Client: The target is an iron-sulfur cluster biosynthesis protein from Peptococcaceae, and the sequence may be only one domain of it.

Target sequence: MNIHITPQAAAVIRRQGGQVILFEGRLTGCIAGNIPAPMMEVGRPRQTPDHYVLMKEEGVEVYLDKALLSYPGTAEFSVVPHRWNKESLSLNWKTEV

Starting binder, a 63-residue minibinder: SYREWYEEVRKIAEDYFRRQGSTEIDFRADPKKLYAIVRDLKTGKLYAFVVRPGVVSIIELPQ

Modelled complex:
């Protein structure tokens, strides 16, 4: 899995402490079933970093879940504009194309 | 509130696909899980929009 952080997203992450977690979460429910997918959370892992690979990009520390290393495609961190929260972080995972 | 969350997520999804040239989506939200399932009706592709305070994850789902 490749990681890309836009300059705008990097700025937001730096203001929130400079750390983000990219982890293997699960989508549950009647529509999605029980599907593993990359997810994001601001901050550092509560456990030791042995479960994660630490990457630095654009002045940001990315804790990449080792389970995601084999995932195809790119995880892009960006910012979504919206009226109530001017600085919402967005993770976009595209497998190819 | 749920209504504010719903409208925020819907707007984010509509804007995301509009920027890719798609104007029609099938949008369903699950407030208990704080995510929505969105199908781009132009491409047929399925996505999950996982929304938390200040964070949105857009995940292309396998078909």
């Amino acid at each position: 899995m490749n990681i890309h952080i836009t300059p705008q997203a990097a700025a937001v992450i730096r203001r929130q402490g400079g750390q983000v977690i990219l982890f293997e979460g699960r989508l549950t429910g009647c529509i999605a079933g029980n599907i593993p997918a990359p997810m994001m959370e601001v901050g550092r892992p509560r456990q030791t970093p042995d479960h994660y690979v630490l990457m630095k990009e654009e002045g940001v520390e990315v804790y990449l879940d080792k389970a995601l290393l084999s995932y195809p495609g790119t995880a892009e961190f960006s910012v979504v504009p919206h009226r109530w929260n001017k600085e919402s972080l967005s993770l976009n995972w595209k497998t190819e194309v | 509130s749920y209504r504010e969350w719903y409208e925020e997520v819907r707007k984010i999804a509509e804007d995301y696909f509009r920027r890719q040239g798609s104007t029609e989506i099938d949008f369903r939200a699950d407030p208990k899980k704080l995510y929505a399932i969105v199908r781009d009706l132009k491409t047929g592709k399925l996505y999950a929009f996982v929304v938390r305070p200040g964070v949105v994850s857009i995940i292309e789902l396998p078909q």

Consultant: Every structure and every effect on binding discussed here comes from a structure prediction model, not from a laboratory test.

Client: The first variant carries two swaps on the binder. E7D, in helix 1, shortens an acidic side chain, and K33L, in a loop, trades a positive charge for a greasy side chain. What happens?

Consultant: Computed binding is about unchanged, so the baseline stays as it was. Neither the baseline nor the variant is placed on the target with any confidence, so there are no dependable contacts to compare. The two changes could also be masking each other.

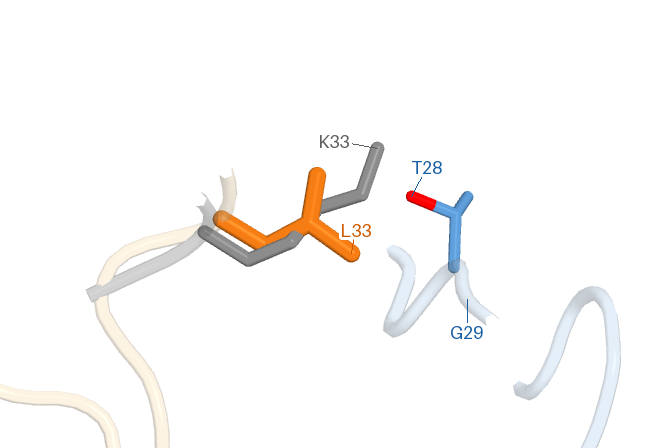
K33L on the binder, near T28 and G29 of the target; the old side chain is gray, the new one orange and the target's residues blue. Here and below, any dashes link polar atoms that lie close in one sampled model; the discussion ignores those that don't recur across predictions.

Client: Next, Y16N in helix 1 replaces a large aromatic with a small polar residue, and A48T in strand 3 adds a little bulk and a hydroxyl. How does the pair do?

Consultant: It is a poorer predicted binder, and neither swap is kept. Again there is no reliable placement before or after, so contacts can't explain the drop. Nor can the blame be divided, because the swaps were made together.

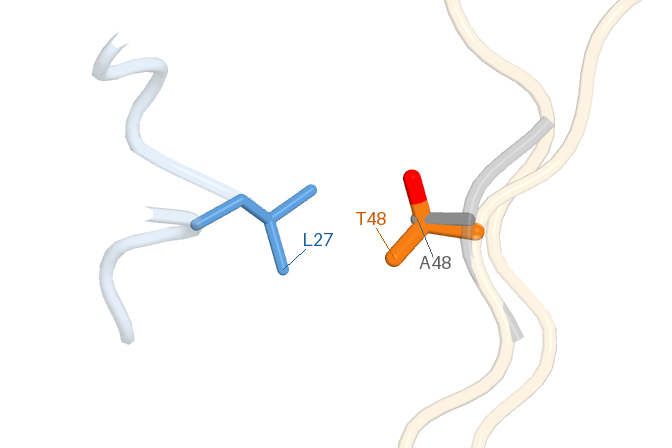
A48T on the binder, with L27 of the target.

Client: Now a single swap on the same baseline: Y35W in strand 2, one aromatic for a larger one. Does it matter?

Consultant: Hardly: the variant ranks level with the baseline in predicted binding, and Y35 stays. Both side chains are broad and aromatic, which may be why so little changes. Without a trustworthy pose, that is only a guess.

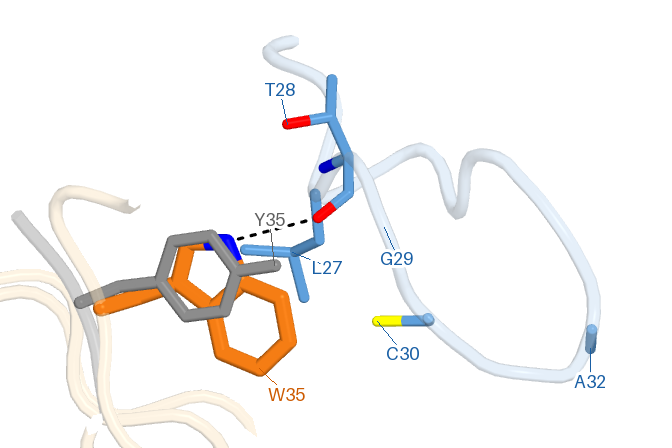
Y35W on the binder, with L27, T28, G29, C30 and A32 of the target.

Client: E4D, near the start of helix 1, keeps the negative charge but shortens the side chain. What does that do?

Consultant: No real difference in computed binding, so E4 remains. The charge is preserved, which fits a neutral result, but the model still gives no dependable position for this residue against the target.

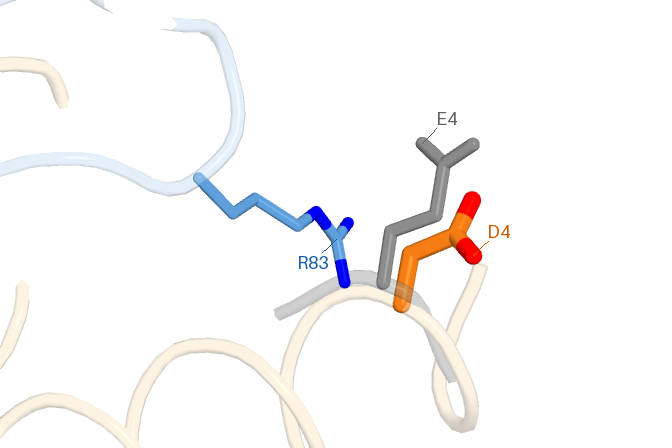
E4D on the binder, with R83 of the target.

Client: The next variant pairs R52E in strand 3, a reversal of charge, with S57A in strand 4, which removes a hydroxyl. How does it compare?

Consultant: Predicted binding gets worse, and the baseline is kept. The two swaps aren't separated, so either could be responsible. With no confident placement on either side of the comparison, the contacts offer no reason.

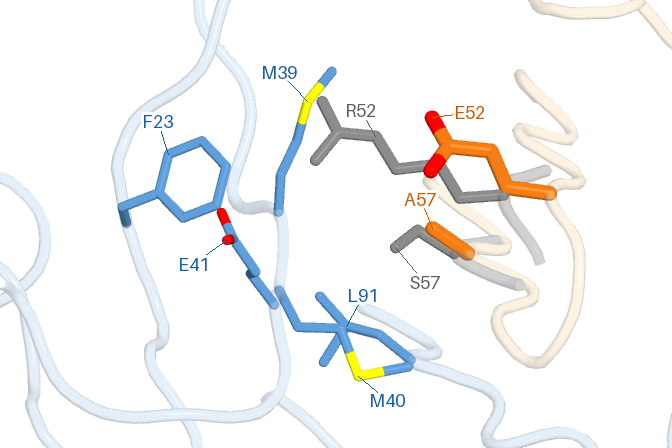
R52E and S57A on the binder, with F23, M39, M40, E41 and L91 of the target.

Client: Position 57 again, this time alone: S57I puts a branched, greasy side chain where the small polar serine was. What is the result?

Consultant: This is a better predicted binder, and I57 joins the baseline. Serine had no reliable placement, whereas I57 now rests against the target's M39 and L91. A likely reason is hydrophobic match: isoleucine offers these greasy neighbours a surface that serine lacks.

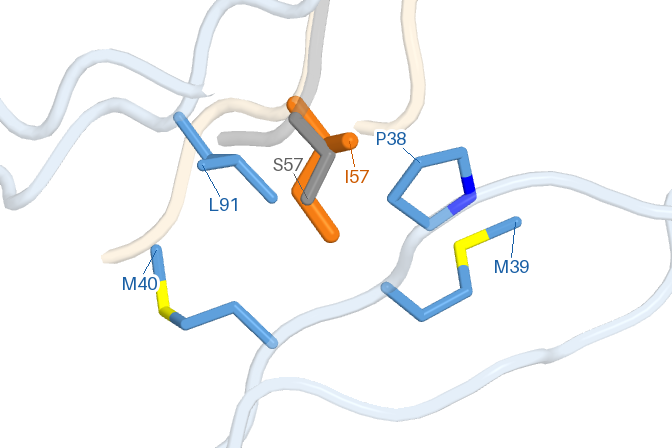
S57I on the binder, with P38, M39, M40 and L91 of the target.

Client: Would a different greasy shape suit the same spot? The variant is I57L.

Consultant: It comes out even with the new baseline, so I57 stays. L57 keeps M39 and L91 and also reaches the target's M40. Elsewhere, the backbone of R52 gains a hydrogen bond to the target's H82, and the backbones of E60 and the target's W93 pair up. In exchange, R52's side chain loses its hydrogen bond to the backbone of M40, and V55 loses its contact with M40. The gains and losses may roughly cancel.

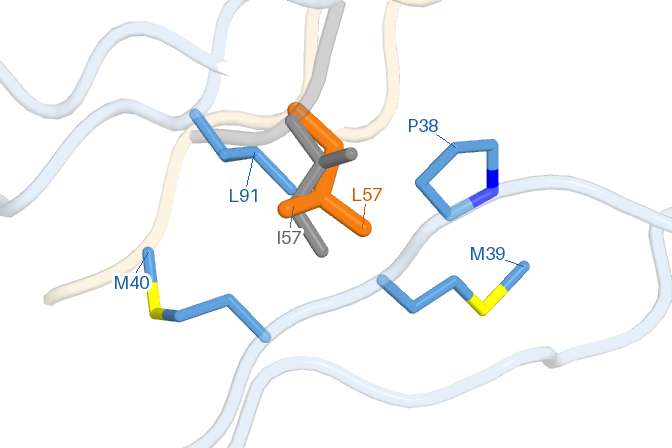
I57L on the binder, with P38, M39, M40 and L91 of the target.

Client: L61V is in the loop after strand 4, a small trim of a hydrophobic side chain. Any effect?

Consultant: None to speak of in computed binding, and L61 is retained. L61 only grazes the target's L27, while V61 makes equally faint contact with I31 and I35. A residue touching so little probably has little to give or lose.

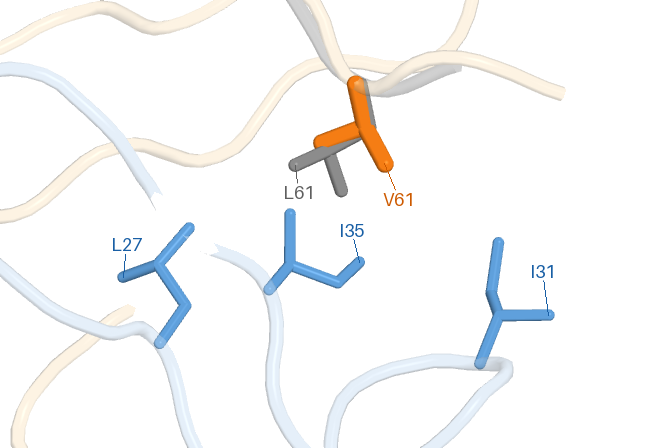
L61V on the binder, with L27, I31 and I35 of the target.

Client: E60D, in strand 4, shortens another acidic side chain. How does it fare?

Consultant: Predicted binding holds steady, and the baseline keeps E60. That is notable, because the contacts look richer. E60 makes only light contact with the target's W93 and T95. D60 pairs backbone to backbone with W93, lies against K94, and uses its side chain to hydrogen-bond both the backbone and the side chain of T95. Y35 also gains contact with T28. The contacts don't explain why this brings no improvement.

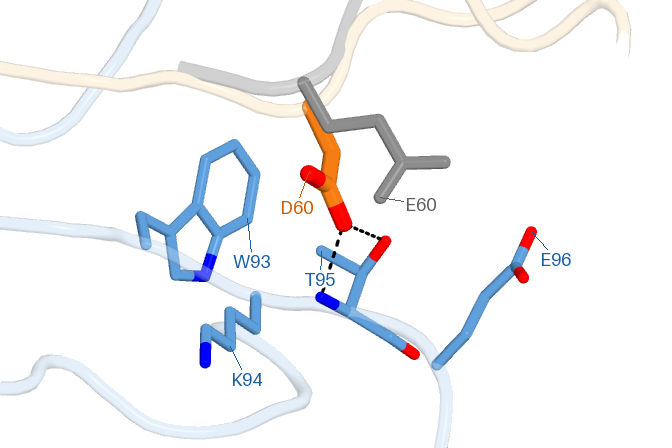
E60D on the binder, with W93, K94, T95 and E96 of the target.

Client: Two swaps again: E8K reverses a charge in helix 1, and K33R exchanges one positive loop residue for another. What do they do together?

Consultant: Overall, computed binding barely moves, and neither swap is adopted. E8 touches the target's H82, R83 and W84 and forms a salt bridge with R83. K8 loses all of that and just brushes N85, as expected when two positive charges can't pair. Meanwhile R33 gains a hydrogen bond to T28 and fuller contact with T28 and G29, and Y35 gains contacts with T28 and A32, including a hydrogen bond to A32's backbone. I59 loses its contact with L27. The gains may offset the losses, but the pair doesn't prove it.

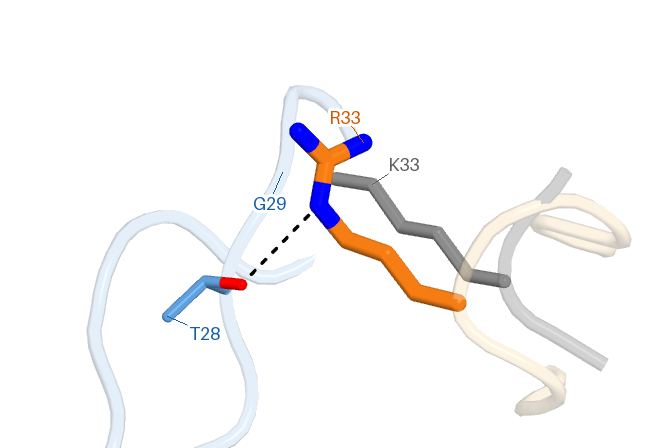
K33R on the binder, with T28 and G29 of the target.

Client: I59Q, in strand 4, replaces a greasy side chain with a polar, uncharged one. Does the interface accept it?

Consultant: It is a poorer predicted binder, so I59 stays. In the baseline, I59 lies among the target's L27, A37, M39 and W93. The variant has no dependable placement, so we can see what isoleucine was touching but not how glutamine fails to replace it.

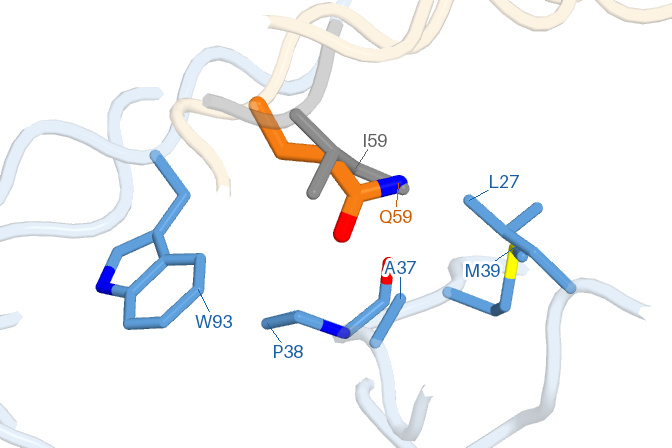
I59Q on the binder, with L27, A37, P38, M39 and W93 of the target.

Client: What about more bulk? This variant has V51I in strand 3 and I57W in strand 4.

Consultant: Computed binding falls a long way, and both swaps are dropped. V51 has no lasting contact with the target, while I57 sits against M39 and L91. The confident pose disappears in the variant. Tryptophan may simply be too large for a place that takes isoleucine or leucine, though V51I wasn't tested separately.

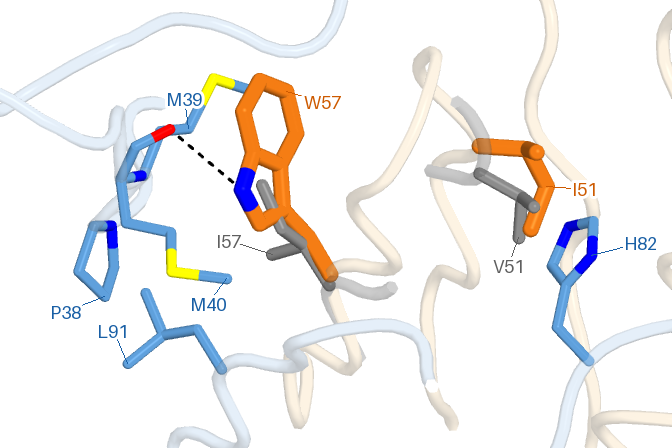
V51I and I57W on the binder, with P38, M39, M40, H82 and L91 of the target.

Client: V55I in strand 4 adds just one carbon to a greasy side chain. Is that enough to register?

Consultant: Yes, it is a better predicted binder, and I55 enters the baseline beside I57. Both V55 and I55 lie against the target's M40, so the partner is unchanged. Slightly more hydrophobic surface there could help. Y35 also gains contact with T28, and the backbones of E60 and W93 now pair.

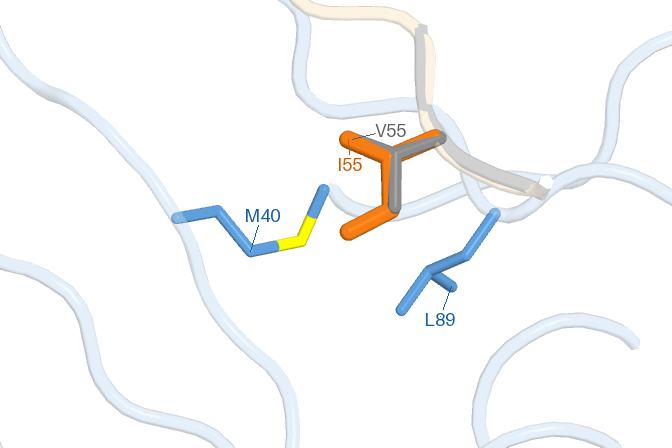
V55I on the binder, with M40 and L89 of the target.

Client: Y35W returns, now on the updated baseline and together with I59D, which puts a negative charge in place of a greasy residue. What comes of it?

Consultant: Predicted binding improves, and W35 and D59 are both carried forward. Y35 touches L27 and T28; W35 keeps those, adds I31 and A32, and still hydrogen-bonds the backbone of T28 through its side chain. Its larger aromatic surface plausibly helps. D59 gives up A37 and M39 but contacts P38 and W93. Nearby, D30 newly touches G29 and hydrogen-bonds the backbones of C30 and I31, while K33 loses T28. Neither swap can claim the improvement alone.

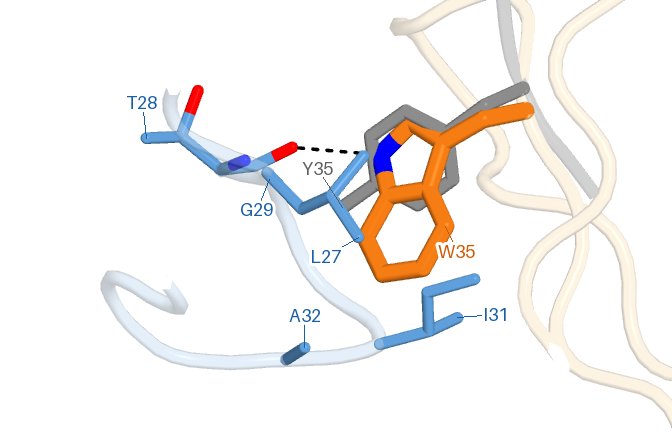
Y35W on the binder, with L27, T28, G29, I31 and A32 of the target.

Client: Back to helix 1, with V9A, a trim, and K11E, a charge reversal. How does this variant rank?

Consultant: It is a better predicted binder than the baseline, which now takes on A9 and E11. Position 9 has no steady contact with the target before or after. K11 had none either, but E11 forms a salt bridge with the target's R83, a natural match of opposite charges and a plausible source of the gain. R19 also gains contact with P81, while E8 loses W84 and V56 loses S90. The swaps were not tested apart.

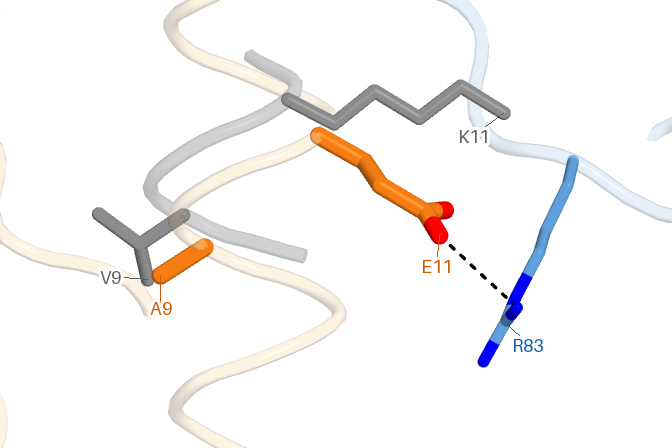
V9A and K11E on the binder, with R83 of the target.

Client: E60D is tried once more, on this newer baseline. Same answer as before?

Consultant: No, computed binding drops sharply this time, and E60 is kept. E60 now pairs backbone to backbone with W93, and its side chain hydrogen-bonds both the backbone and the side chain of T95. D60 has no reliable placement. Since aspartate could make those same bonds in the earlier background, the contacts don't explain the fall; the effect seems to depend on the surrounding sequence.

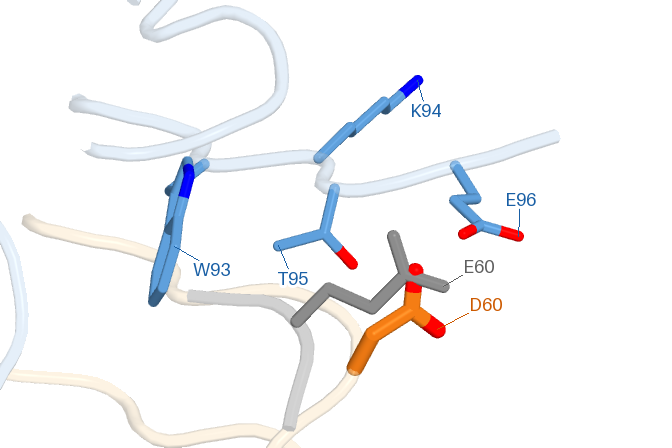
E60D on the binder, with W93, K94, T95 and E96 of the target.

Client: One variant combines K33R in the loop with A48Y in strand 3, a large aromatic for a tiny side chain. What does the model say?

Consultant: It is a far poorer predicted binder, and the baseline stands. K33 and A48 each make only faint contact, with T28 and G29 and with L27 respectively. R33 has no steady contact, while Y48 lies against L27 and M39, but the whole binder sits differently on the target. The bulk of tyrosine may be what displaces it, though K33R came along too.

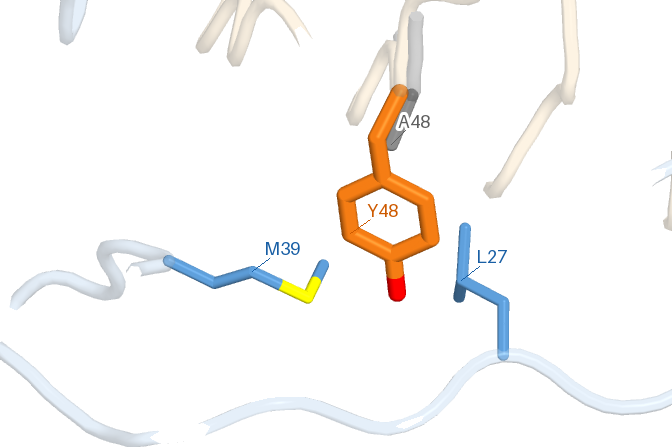
A48Y on the binder, with L27 and M39 of the target and the old binder laid onto the new pose.

Client: That was the last variant. Which design is best overall?

Consultant: The baseline left after K11E and V9A, which also carries S57I, V55I, Y35W and I59D. It is a far better predicted binder than the start, and its modelled interface is now confident.

Final binder: SYREWYEEAREIAEDYFRRQGSTEIDFRADPKKLWAIVRDLKTGKLYAFVVRPGIVIIDELPQ

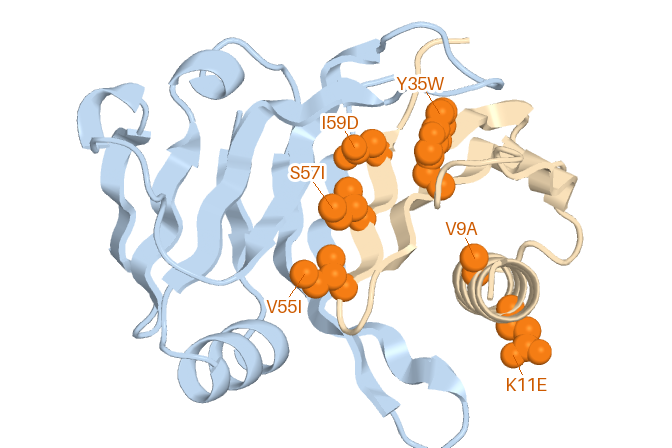
The whole final complex, with the target pale blue, the binder pale orange and the side chains that differ from the start shown as orange spheres.

Client: So what does this target want from a binder?

Consultant: The predictions favor a strand laid along the target's own edge. In the final model, the backbones of G54, V56, I58 and E60 pair with the target's L89, L91 and W93. Within that strand, position 57 wants a mid-sized greasy side chain facing M39, M40 and L91. Isoleucine and leucine rank alike, serine ranks lower, and tryptophan is best avoided, with the caveat that it was tried only alongside V51I.

Isoleucine is favored over valine at 55, even though its contact with M40 is not among those of the final model. At 59, glutamine ranks below isoleucine, while aspartate appears in an improved pair, so polarity alone doesn't decide that position. Glutamate is the safer choice at 60, since aspartate was neutral in one background and very costly in another.

Around the target's loop from T28 to A32, a broad aromatic at 35 suits the site. Tryptophan made no difference at first and came with a gain later, alongside I59D. D30 supports it by hydrogen-bonding the backbones of C30 and I31.

On helix 1, acidic side chains suit the target's basic patch: E11 pairs with R83, and E8 hydrogen-bonds H82. Lysine at 8 loses its contacts there, though its pairing with K33R cost nothing overall. Y16, which hydrogen-bonds N92, is worth keeping, since the only variant without it ranked lower, though A48T was present too. Position 48 is best left small: both variants that enlarged it did worse, each with a second swap in play.